# Shaping a minibinder for a pRiA4b ORF-3 family protein

The target is a plasmid pRiA4b ORF-3 family protein from Pseudomonadota, possibly a single domain of it. Its binding site is formed mostly by loops and helices and mixes hydrophobic side chains with many acidic ones.

Target sequence: MTKTRRATPKIVELYIEVQDIKPLIWRRLLVPLTITLPKLHDILQITLGWTNSHLHSFTFGERSFSMPYDEFFEELEMEDERRKTLGAVLGRDLGEFSYLYDFGDSWLCRIRVTPRPDADPDWSYPLCVGGARAVPPEDVGGAMGYERFLEVIRDPQHEEHDEMLAWVGGTFDPEGFDLNVVNRVMRFGQA

Starting binder sequence: MTEEELEEAIRDQEAIEDDLNYRLREARVAGDRERAEEVAEAQRVAGWILLRLKQKLAKKRAQ

The binder has 63 residues, and its starting version cannot be placed on the target with confidence. All structures here are computed, and every binding outcome is inferred from them rather than measured. Each step makes one edit to the reference, the best binder so far.

## The hydrophobic patch and the glycine loop

What happens when binder tryptophan 48 changes to isoleucine? The edit is predicted to boost binding greatly. The binder now takes a defined position, with Ile48 on its second helix resting against target Leu55 and Phe72. A compact, branched side chain probably fits this hydrophobic patch better than a broad indole ring. This design becomes the reference.

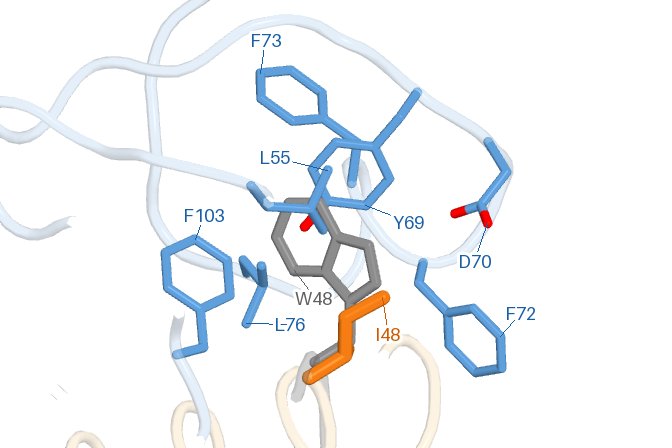
Tryptophan 48 (gray) to isoleucine (orange), with target residues including Leu55 and Phe72 in blue. These views use one predicted model apiece and draw its polar contacts as dashes; only those that persist from model to model count as bonds in the text.

How does glutamate 17 to valine, on the binder's first helix, fare? Predicted binding is essentially unchanged. Both side chains lie against target Gly104, and binder Leu50 now touches that glycine too, without evident benefit. The reference keeps Glu17.

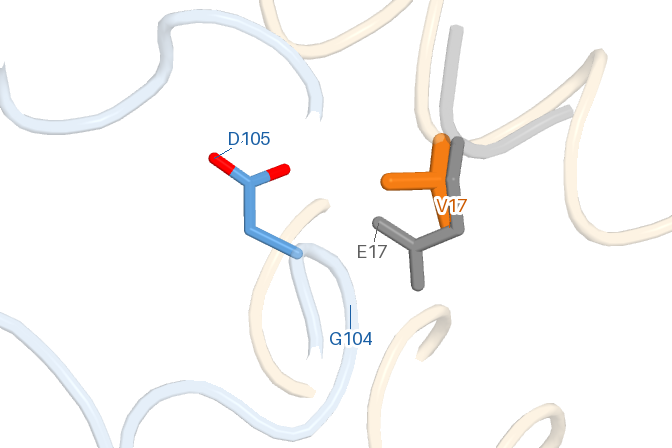
Glutamate 17 to valine, beside target Gly104 and Asp105.

What does isoleucine 48 to glutamine do? It is predicted to diminish binding sharply. Where isoleucine meets target Leu55 and Phe72, glutamine leaves the binder without a reliable placement. Its polar amide is probably a poor partner for those nonpolar side chains, and Ile48 stays.

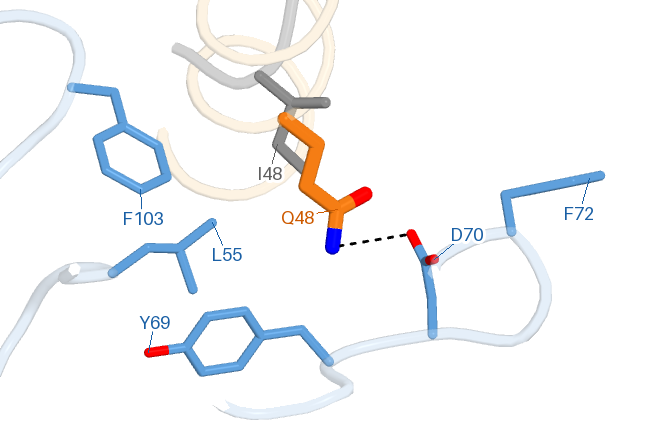
Isoleucine 48 to glutamine, near target Leu55, Phe72 and Phe103.

## Acidic residues and neighboring nonpolar surfaces

What follows from arginine 52 to tyrosine, farther along the second helix? This edit is predicted to diminish binding. A salt bridge to target Glu75 gives way to contact with target Leu76, which binder Gln55 also picks up. The added packing apparently fails to offset the lost charge pair or the cost of housing a ring. Arg52 is retained.

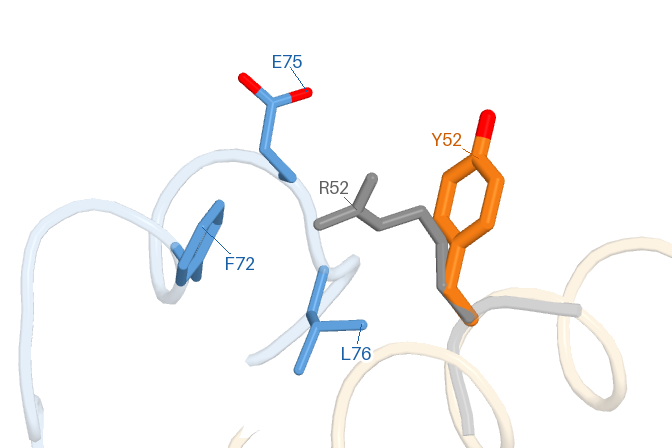
Arginine 52 to tyrosine, with target Phe72, Glu75 and Leu76.

How does the binder respond to glutamine 43 to lysine, on the same helix? The change is predicted to boost binding. Glutamine hydrogen-bonds to target Asp139, whereas lysine lies against it and forms a salt bridge, so matching the aspartate's negative charge is the likely benefit. Binder Val29 also gains contact with target Glu163. Lys43 joins Ile48 in the reference.

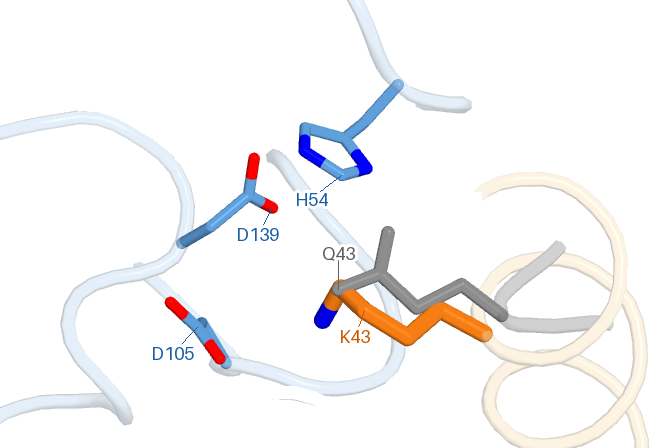
Glutamine 43 to lysine, with target His54, Asp105 and Asp139.

What about arginine 25 to phenylalanine, on the first helix? Binding is predicted to diminish greatly. Either side chain rests on target Met164 and Trp167, so the local contacts do not explain the drop. Elsewhere, binder Arg44 loses touch with target Leu55, which may contribute. The reference stands.

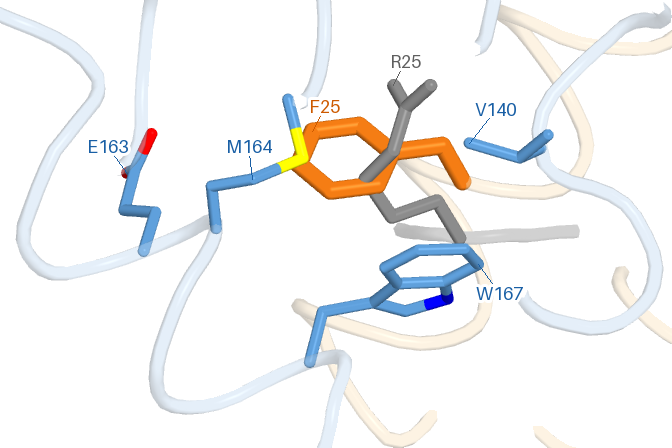
Arginine 25 to phenylalanine, beside target Met164 and Trp167.

With Lys43 in place, what does isoleucine 48 to tryptophan do? It is predicted to diminish binding by a wide margin. Isoleucine here touches target Leu55, Phe72 and Leu76, while tryptophan reaches these plus Asp70 and Phe103. Binder Val29 parts from target Glu163. The large ring may crowd the patch and shift the binder, so touching more need not mean fitting better. Ile48 remains.

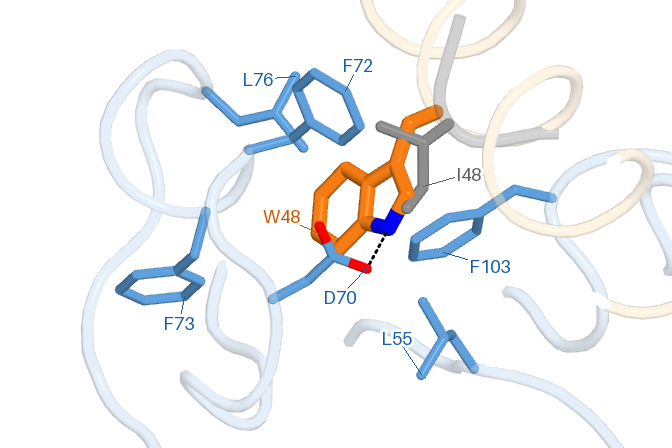
Isoleucine 48 to tryptophan, among target Leu55, Asp70, Phe72, Leu76 and Phe103.

What is the effect of lysine 43 to serine? This step is predicted to diminish binding severely, and the complex can no longer be modelled with confidence. Serine is short and uncharged, so it cannot replace the salt bridge to target Asp139, a likely anchor. The reference keeps lysine.

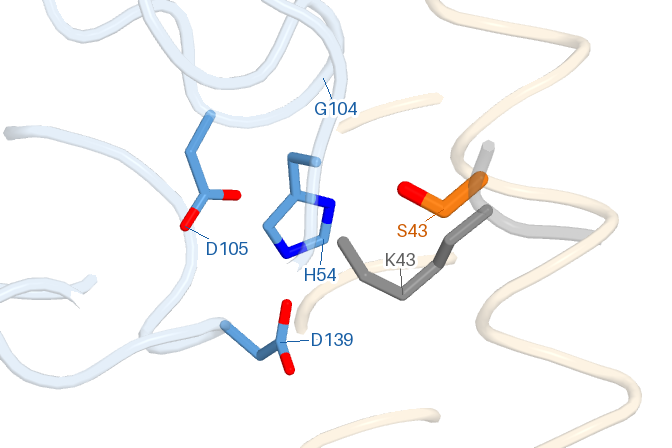
Lysine 43 to serine, near target His54, Asp105 and Asp139.

How does arginine 52 to alanine compare? Predicted binding holds about level. Alanine gives up the salt bridge to target Glu75 and only grazes target Leu76, while binder Val29 loses target Glu163. The bridge thus seems dispensable, which suggests that tyrosine's earlier penalty comes from its ring more than from the missing charge. Arg52 stays.

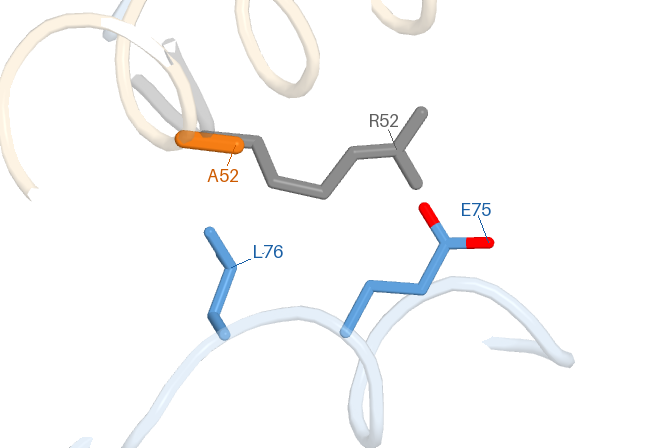
Arginine 52 to alanine, beside target Glu75 and Leu76.

What comes of arginine 44 to leucine, on the second helix? The edit is predicted to diminish binding greatly. Arginine both leans on target Leu55 and forms a salt bridge with target Asp70, and with leucine no dependable binding arrangement emerges. Leucine offers hydrocarbon but no charge, so the pairing probably matters. Arg44 is kept.

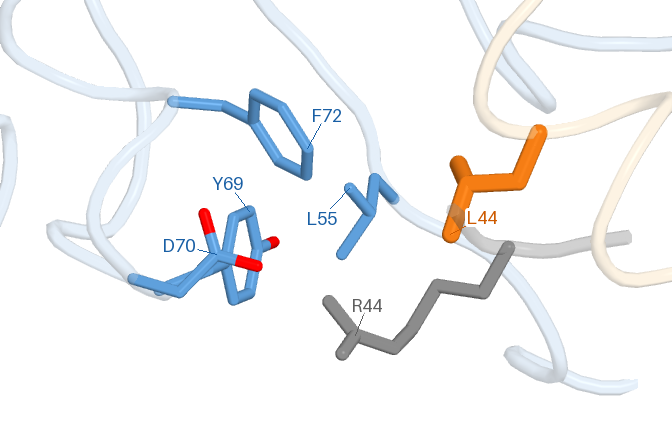
Arginine 44 to leucine, with target Leu55 and Asp70.

What happens with lysine 43 to arginine? Binding is predicted to diminish. Arginine keeps the salt bridge to target Asp139, adds others to target Asp102 and Asp105, and both touches and hydrogen-bonds to target His54. These richer contacts do not account for the result, though the broader charged group may be harder to accommodate. Lys43 remains.

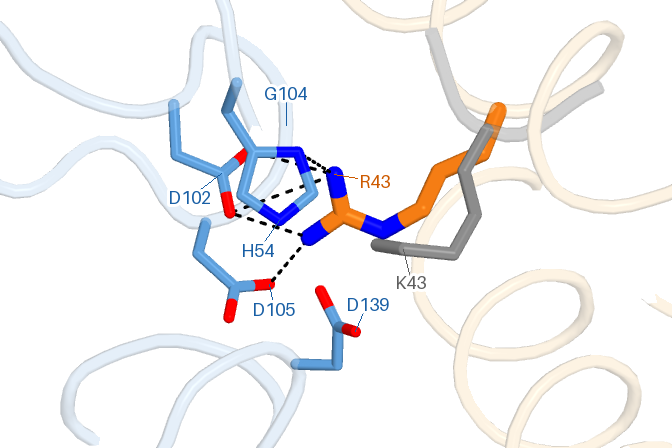
Lysine 43 to arginine, among target His54, Asp102, Asp105 and Asp139.

And lysine 59 to arginine, near the binder's C-terminus? No clear change in binding is predicted. Both form a salt bridge with target Glu77, so either positive group appears to serve. The reference is unchanged.

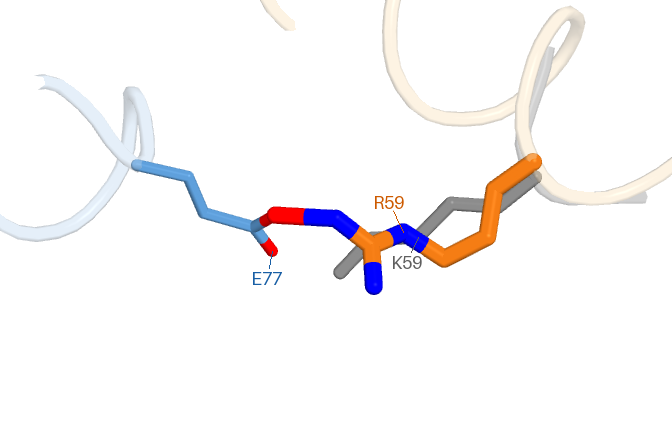
Lysine 59 to arginine, beside target Glu77.

## Along the binder's first helix

What does glutamate 17 to valine do in a reference carrying Lys43? Here it is predicted to boost binding greatly. Position 17 still rests on target Gly104, but binder Lys43 gains contact with target His54 and a salt bridge to target Asp102, and binder Leu51 meets target Leu100. Removing a negative charge may let the lysine settle into the acidic loop, which would explain why the same edit is neutral alongside Gln43. Val17 enters the reference.

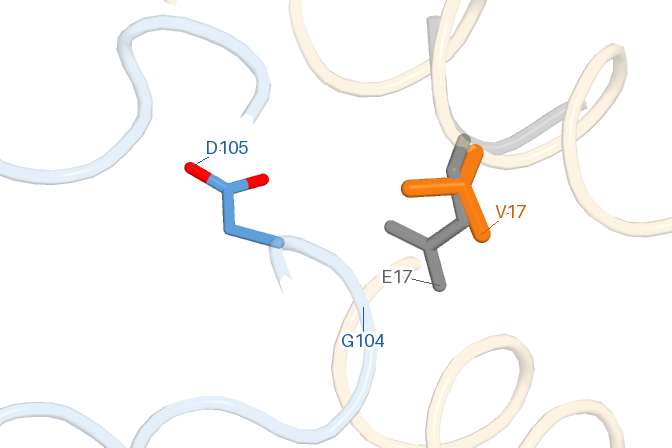
Glutamate 17 to valine, with target Gly104 and Asp105.

How does arginine 25 to lysine fare? Predicted binding stays much the same. Lysine keeps contact with target Trp167 but not Met164, suggesting that the methionine contact adds little. The reference retains Arg25.

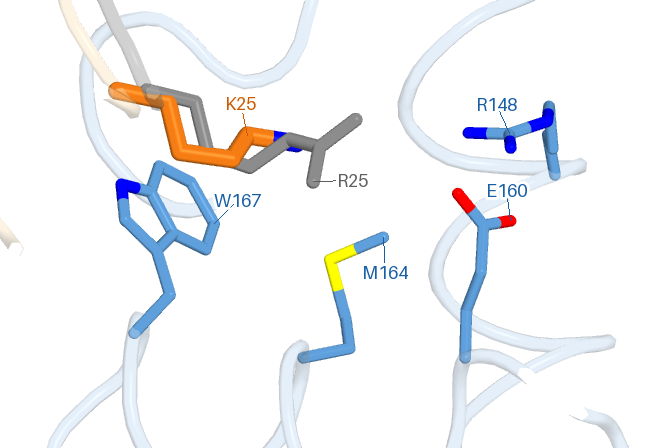
Arginine 25 to lysine, near target Met164 and Trp167.

With Val17 present, what follows from arginine 25 to phenylalanine? Binding is predicted to be about unchanged. The ring keeps arginine's contacts with target Met164 and Trp167 and adds Glu163, while binder Lys43 loses target His54. A better-anchored interface may absorb an edit that is costly alongside Glu17, though the contacts leave this uncertain. Arg25 stays.

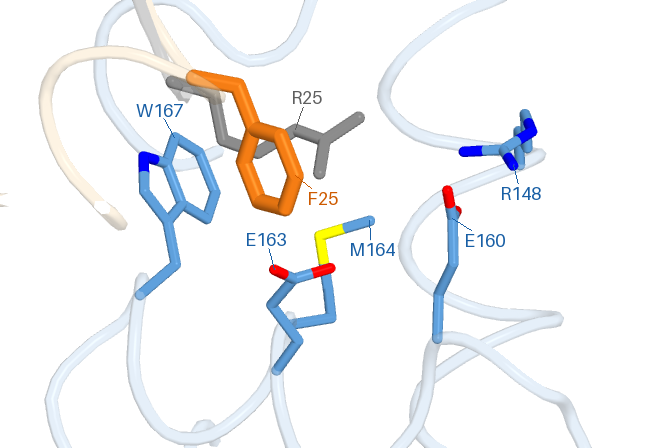
Arginine 25 to phenylalanine, with target Glu163, Met164 and Trp167.

## The whole interface

The best design combines tryptophan 48 to isoleucine, glutamine 43 to lysine and glutamate 17 to valine. Together they are predicted to boost binding greatly over the start, with a confidently modelled interface.

Final binder sequence: MTEEELEEAIRDQEAIVDDLNYRLREARVAGDRERAEEVAEAKRVAGIILLRLKQKLAKKRAQ

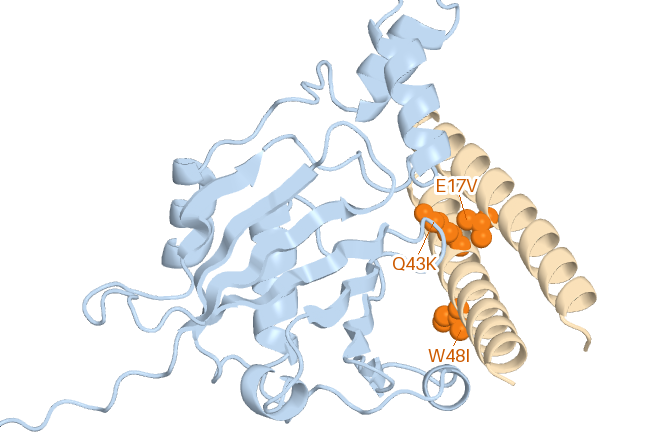
The final complex, with the target pale blue, the binder pale orange and side chains that differ from the start as orange spheres.

The predictions favor a compact hydrophobic side chain at binder position 48, facing target Leu55, Phe72 and Leu76. They also favor two positive anchors: Lys43 against target Asp102, Asp105 and Asp139, and Arg44 against target Asp70. With Lys43 present, uncharged valine is preferred to glutamate at binder position 17.

Other contacts in the model are not tested by any edit. Binder Val45 and Leu51 extend the hydrophobic face, Arg28 pairs with target Asp139, and Asn21 and Lys54 hydrogen-bond to target Asp105 and Ser106, respectively. There is some latitude elsewhere on the binder, where position 52 accepts alanine, 59 accepts arginine and 25 accepts lysine.

The predictions argue against tryptophan or glutamine at 48, serine or arginine at 43, leucine at 44 and tyrosine at 52. Phenylalanine at 25 offers no predicted gain and is tolerated only in the design that carries Val17.